Student: How does a binder grip a site where arginines sit among greasy and aromatic side chains? Covering the nonpolar parts risks burying charges without partners.

Tutor: That is the problem posed by this BolA family transcriptional regulator from Myxococcia, where the site spans helix, strand and loop. All structures and outcomes here are computed, not measured.

Student: The target sequence is: MYGFIEQKLNQAFPDSQIDIRDTTGGGDHFAVEIESSAFEGKSRIEQHRMVYDALGERVGHEIHALALRTKCPS

The starting design, a helical minibinder of 89 residues, is: SNAQEARNALADPVINVIMKRFLELLKKPTPLSKKFKRELRAIRRLARRSPQLKRNIRELAEFLKEKAPRPSKPVKRLIKILEEIANEQ

Co-folded model of the target and the binder:
Amino acid sequence: MYGFIEQKLNQAFPDSQIDIRDTTGGGDHFAVEIESSAFEGKSRIEQHRMVYDALGERVGHEIHALALRTKCPS
Amino acid sequence: SNAQEARNALADPVINVIMKRFLELLKKPTPLSKKFKRELRAIRRLARRSPQLKRNIRELAEFLKEKAPRPSKPVKRLIKILEEIANEQ
Repeated sequence: MYGFIEQKLNQAFPDSQIDIRDTTGGGDHFAVEIESSAFEGKSRIEQHRMVYDALGERVGHEIHALALRTKCPS
Repeated sequence: SNAQEARNALADPVINVIMKRFLELLKKPTPLSKKFKRELRAIRRLARRSPQLKRNIRELAEFLKEKAPRPSKPVKRLIKILEEIANEQ
């Protein structure tokens, strides 16, 4: 799942800085911090929605848990 | 601003707590646990002091309705609690 998350987020947010951690070592629980200019002007919920949309149906299936932090560039 | 970014960073943990339970309920609908209800009460207290957090919670409730257009009973209850928190004065 790590490689899938990295690939999908880089495709959807090509200008981003992404930190992905496998929090359990089991390949199904991840903490993701993503900084992207695409989040500028978006509400916090819309920023999270954009990430969930990029990862698609695997969230809630192969990705059992996702702790997400979204940031705009400073 | 740094102050705005700090306030925005507070919203991420709230969204994450709610999204985690929501996704679990989609997979296996069970009644909301006492532990989760305590988390919702803490979120309600934070929201009383933050109009921005209330707006985030209202928008999150709308997102959950989109993701679960025919929600199970516990998902329906979760969404209703979020709406109550968002509309409380």

Each round changes the baseline, the best design so far. The first is F63H, in binder helix 3, where the phenylalanine rests against target R49 and Y52. What happens?

Tutor: The ranking holds about level, so F63 stays. Histidine hydrogen-bonds to R49 but leaves Y52, perhaps trading one useful contact for another.

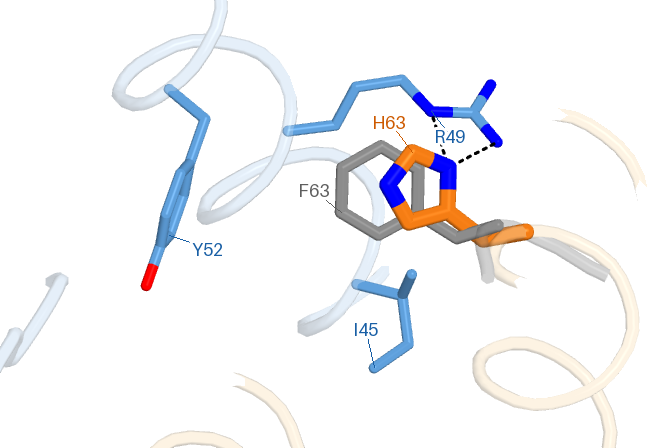
F63H near target I45, R49 and Y52, with the old side chain gray, the new one orange and target residues blue. Dashes in these pictures mark polar contacts in a single prediction; some don't hold up in repeat predictions, and the text doesn't count them.

Student: And N56D? That helix 3 asparagine only grazes target R44 and I45.

Tutor: The modelled interface improves, making this the baseline. Aspartate also only grazes them, and binder E59 now lies near the like charge of target E46, so the contacts don't explain the gain. A negative charge may suit the neighborhood of R44.

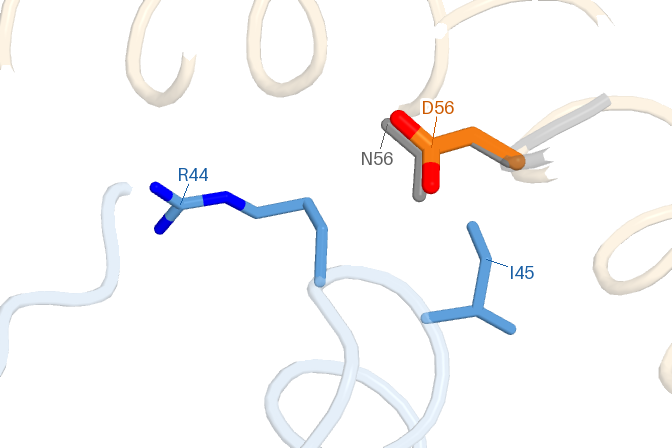
N56D beside target R44 and I45.

Student: Next is E59G+F63M. Binder E59 hydrogen-bonds to target S43 and leans on I45, close to E46, while F63 currently lies against R49.

Tutor: It ranks higher, and both changes carry forward. Glycine makes little contact, methionine reaches R49 and Y52, and binder D56 now hydrogen-bonds to the backbone of target R44 and I45. Relieved repulsion, better packing or those bonds could contribute, but neither change can take the credit alone.

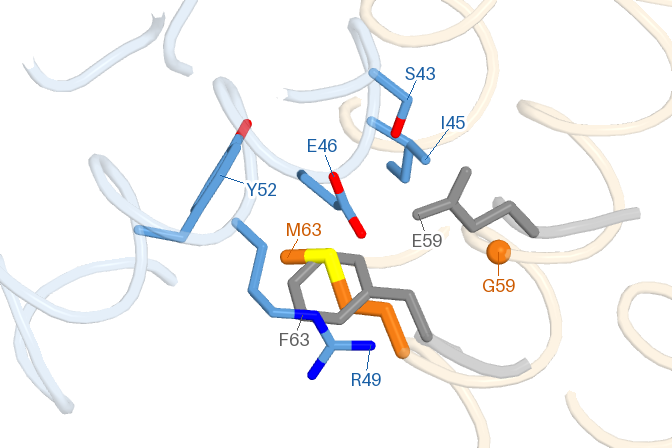
E59G+F63M with target S43, I45, E46, R49 and Y52.

Student: What about L60A, shortening a helix 3 leucine that sits against target I45?

Tutor: There is no clear difference, and leucine stays. Alanine hardly reaches I45, which suggests this contact carries little of the load.

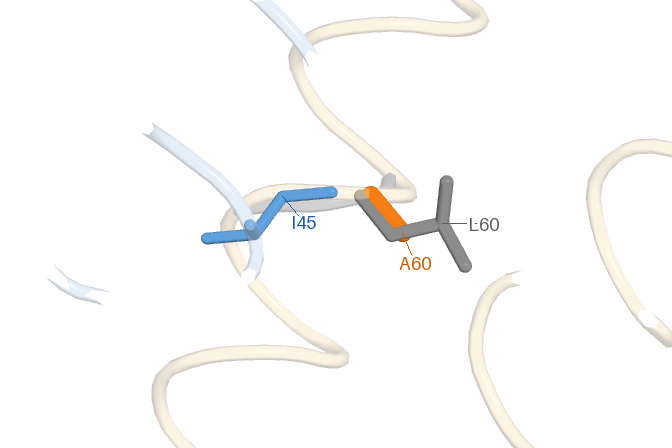
L60A beside target I45.

Student: In helix 1, binder L23 touches target V59, and K27 hydrogen-bonds to target H64. How does L23Y+K27V fare?

Tutor: It brings a predicted loss and is dropped. Tyrosine spreads over Y52, V59 and G60, while valine merely brushes G60, with no bond to H64. Either the ring's bulk or the lysine's replacement could be responsible.

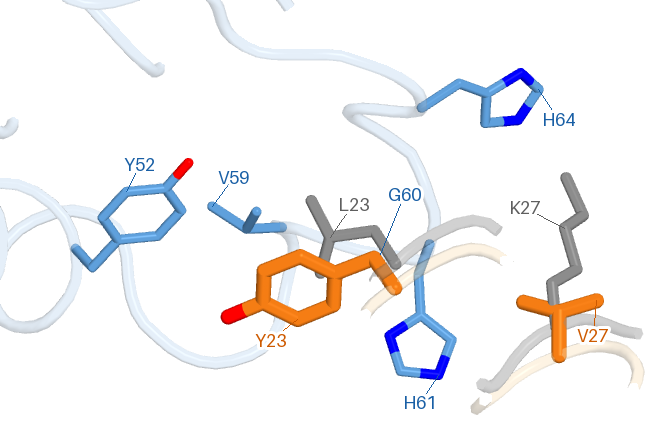
L23Y+K27V with target Y52, V59, G60 and H64.

Student: Then E5Y, early in helix 1, where the glutamate skims target R44, K71 and C72?

Tutor: The design ranks about the same, so the baseline stands. Tyrosine finds no lasting partner, probably because it lies outside the interface.

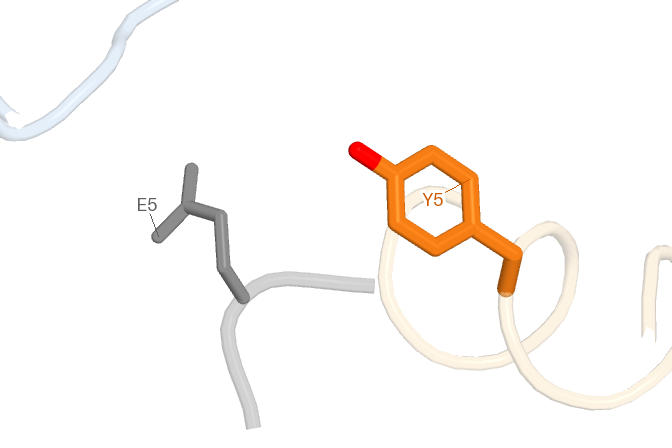
E5Y, with the old binder laid onto the new pose and no target residue close enough to draw.

Student: Q52M replaces a helix 3 glutamine that just reaches target S43. Does that matter?

Tutor: Not appreciably, and it isn't kept. Methionine makes no regular contact, and binder N16 stops packing against target L68 at no evident cost.

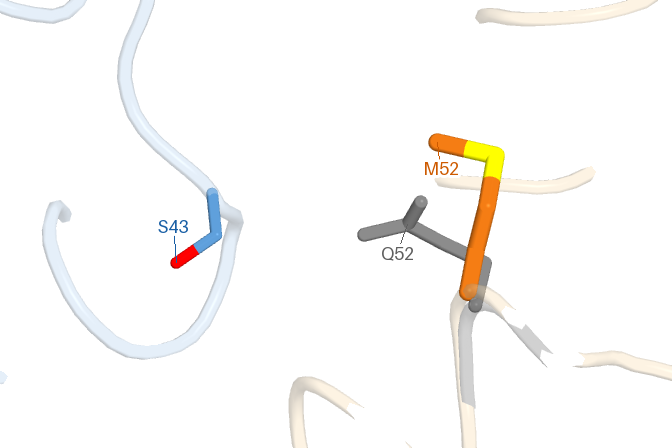
Q52M near target S43.

Student: How about E62D, also in helix 3? The glutamate has only a glancing contact with target R49.

Tutor: The ranking is essentially unmoved, so E62 remains. Aspartate keeps both the charge and the faint contact, so length seems unimportant here.

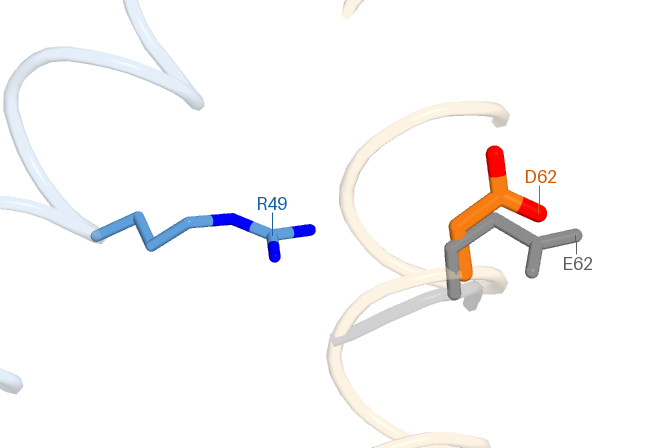
E62D near target R49.

Student: Binder D12, in helix 1, forms a salt bridge with target R44, hydrogen-bonds to H48, and nestles against both and R69. What does D12Y do?

Tutor: The modelled interface deteriorates sharply, and aspartate stays. Tyrosine touches all those residues and bonds to the backbone of T70, but loses the salt bridge and the H48 bond. Binder D56 trades its backbone bonds for a salt bridge with R44. The likely lesson is that extra surface cannot replace a compact negative charge between arginines.

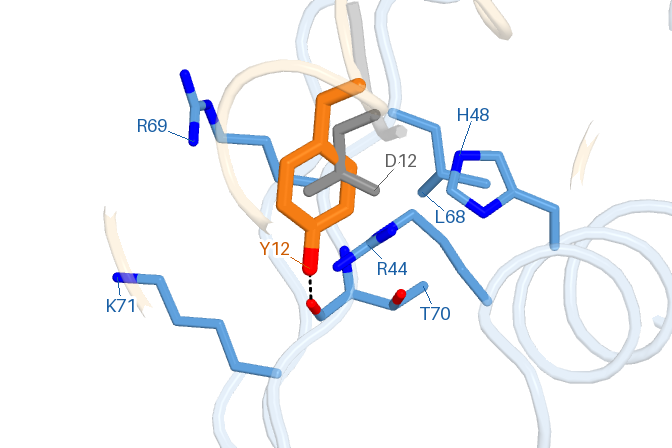
D12Y among target R44, H48, R69 and T70.

Student: Its neighbor in helix 1, P13, has no lasting contact with the target. What about P13S?

Tutor: That is a predicted gain, and the new baseline. Serine doesn't engage the target either, but binder D12 adds a salt bridge to target R69 and a bond to the backbone of T70, while some packing elsewhere fades. Proline lacks a backbone NH and strains helices, so removing it may let D12 settle better.

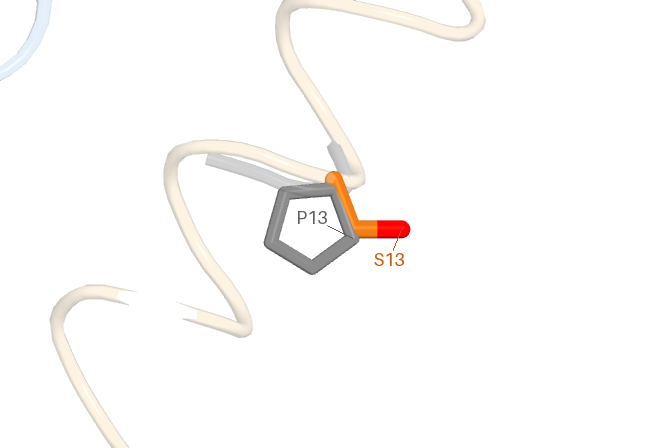
P13S, with no target residue close enough to draw.

Student: Binder D56 currently rests on target R44 and bonds to the backbone of R44 and I45. What follows from D56W?

Tutor: A large predicted loss, so D56 stays. Tryptophan still lies against R44, but the backbone bonds vanish. A carboxylate can accept hydrogen bonds from exposed NH groups at the start of a helix; a bulky, neutral ring probably fits that spot poorly.

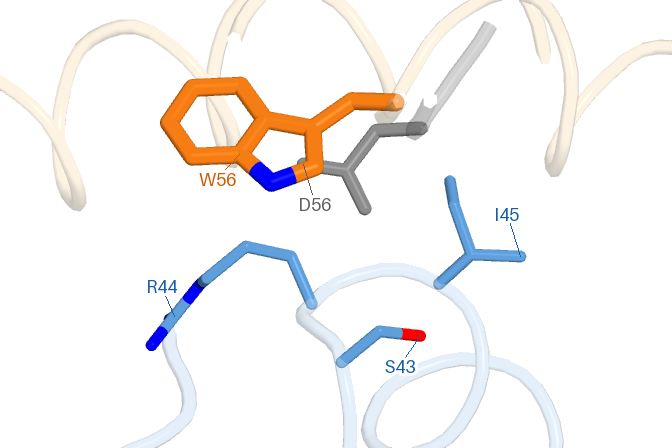
D56W with target S43, R44 and I45.

Student: K20E reverses a charge in helix 1, where the lysine lightly touches target A65. And the result?

Tutor: Much the same ranking, and lysine is retained. Glutamate sits more closely against A65, but alanine offers no charged partner, which may explain the indifference.

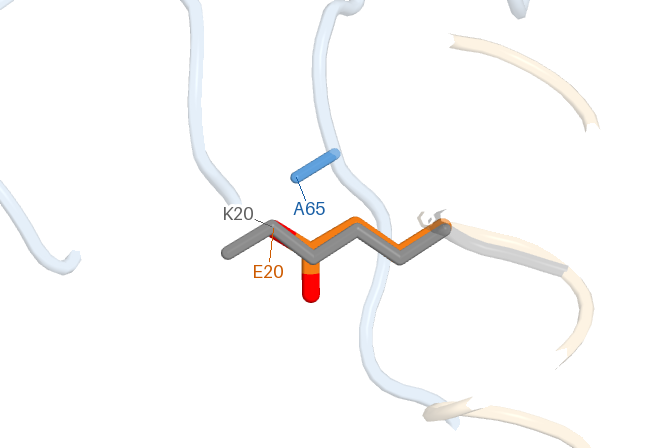
K20E beside target A65.

Student: What about Q52M on the present baseline, where binder Q52 brushes target R44?

Tutor: Again it makes no real difference and is set aside. Methionine still finds no stable contact, suggesting a peripheral position.

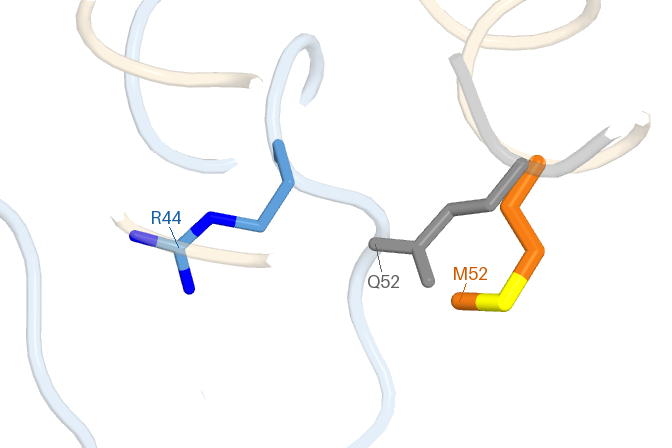
Q52M near target R44.

Student: Binder M63 lies across target R49 and Y52. How does M63W compare?

Tutor: It comes out roughly even, so methionine stays. Tryptophan adds contact with H48, but binder L23 leaves target V59 and D56 loses its backbone bonds. The ring's gains may be offset by those shifts.

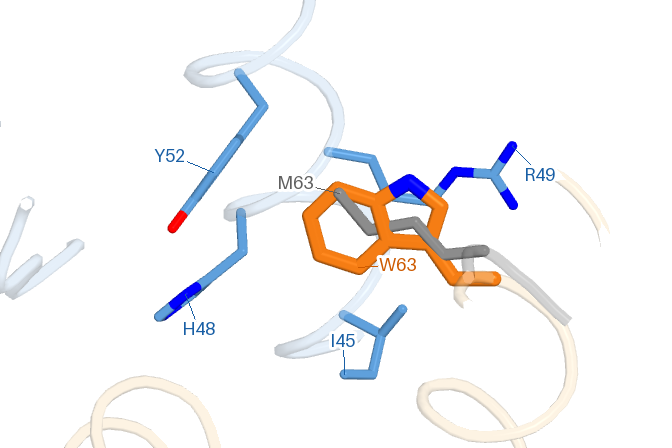
M63W with target I45, H48, R49 and Y52.

Student: Now K27A+E39Q. Binder K27 only skims target G60 and H64 at this stage, and E39, in helix 2, has no regular partner.

Tutor: Neither gain nor loss emerges, and the baseline holds. Neither new residue engages the target. K27 seems dispensable here, which hints that tyrosine caused the L23Y+K27V loss, though valine and the earlier baseline prevent a clean comparison.

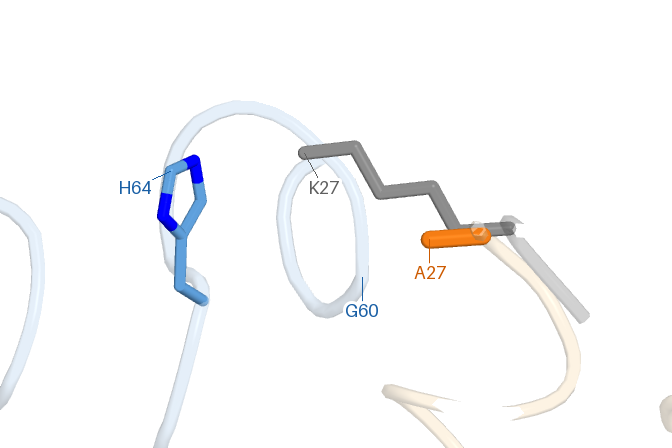
K27A near target G60 and H64.

Student: And D56Y+G59L? Binder D56 holds the backbone of target R44 and I45, while G59 scarcely meets I45.

Tutor: The pair ranks worse and is discarded. Both new residues press on I45, and tyrosine on R44 too, but the backbone bonds go and binder M63 leaves target Y52. Losing aspartate is a plausible cause, given D56W, although leucine's part isn't isolated.

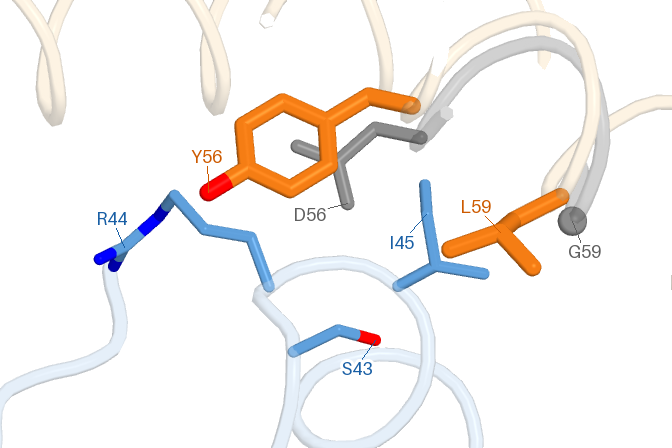
D56Y+G59L with target S43, R44 and I45.

Student: What of L40I+G59E? Binder L40, in helix 2, has no persistent target contact, and G59 is only just within reach of target I45.

Tutor: The ranking barely moves, so neither is adopted. Isoleucine stays out of the interface. Glutamate regains its contacts with S43 and I45, again near E46, and binder D56 loses its backbone bonds. Apparently neither glycine nor those bonds are indispensable, so aspartate's charge or small size may matter too.

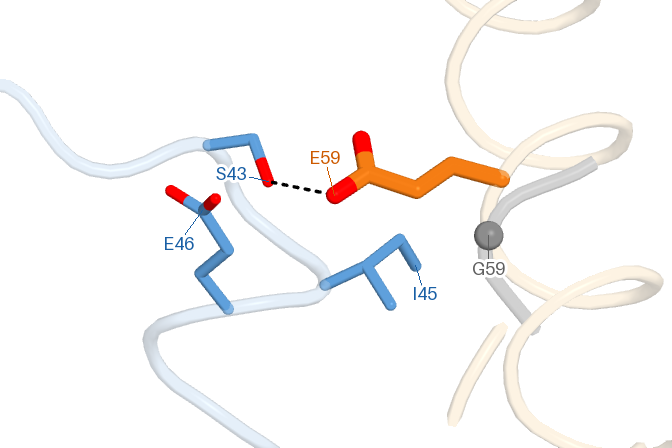
G59E with target S43, I45 and E46.

Student: Binder I15, in helix 1, is tucked against target R44, I45 and H48. What happens with I15E?

Tutor: It ranks far lower, and isoleucine stays. Glutamate keeps those neighbors and hydrogen-bonds to H48, but binder D56 loses its backbone bonds and M63 leaves target Y52. Burying a charge against I45 probably costs more than the new bond returns.

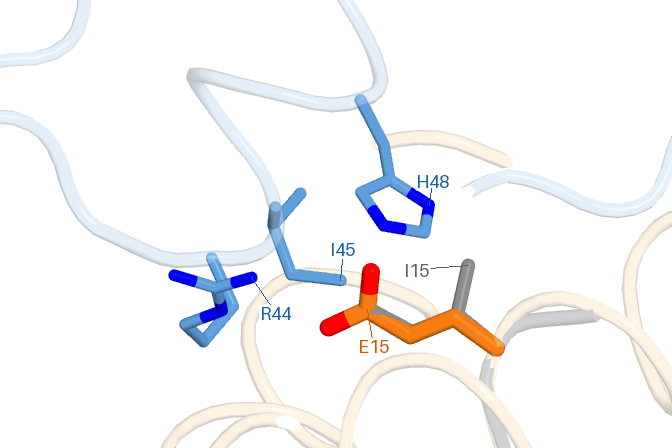
I15E among target R44, I45 and H48.

Student: And I15V, shortening that same isoleucine against target R44, I45 and H48?

Tutor: The modelled interface deteriorates, though less severely, so the change is rejected. Valine keeps I45 and H48 but loses R44. Binder A11 also loses R44, and the D56 backbone bonds disappear. Being nonpolar seems insufficient; the side chain likely has to fill the space as well.

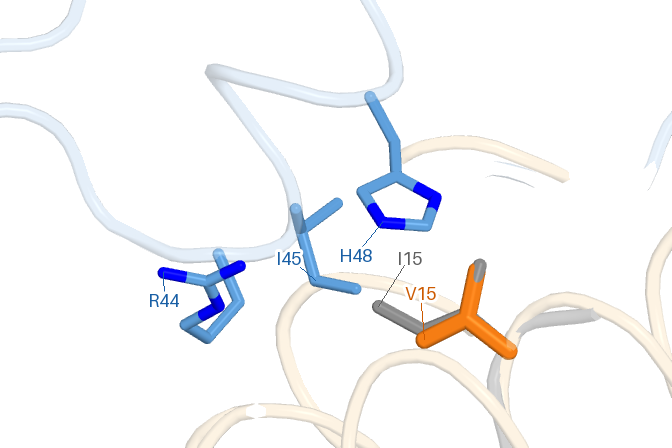
I15V among target R44, I45 and H48.

Student: Which design is best overall?

Tutor: The one carrying P13S+N56D+E59G+F63M. It ranks far higher than the start, and its interface is predicted with confidence.

Its sequence is: SNAQEARNALADSVINVIMKRFLELLKKPTPLSKKFKRELRAIRRLARRSPQLKRDIRGLAEMLKEKAPRPSKPVKRLIKILEEIANEQ

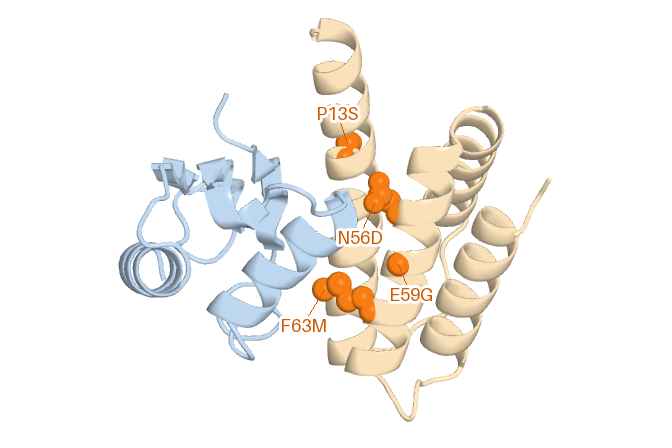
The final complex, with the target pale blue, the binder pale orange and side chains that differ from the start as orange spheres.

Student: So what does this target want from a binder?

Tutor: The predictions favor small acidic side chains around a snug hydrophobic contact. Binder D12 pairs with target R44 and R69 and bonds to H48 and the T70 backbone. Binder D56 meets the backbone of R44 and I45, and binder I15 fills the space beside R44, I45 and H48. Serine is preferred to proline at binder position 13, despite making no steady contact.

Binder position 63, over target R49 and Y52, accepts methionine or tryptophan, and positions 5, 20, 52, 60 and 62 tolerate the changes tried. Binder N16 bonding to the target L68 backbone, M19 against target Y52 and E66 paired with target R49 also contribute contacts, though their importance is untested.

The predictions argue against aromatic rings at binder positions 12 and 56, against an acidic or shorter side chain at 15 and, less certainly, against tyrosine at 23. Touching more of this target does not by itself improve predicted binding.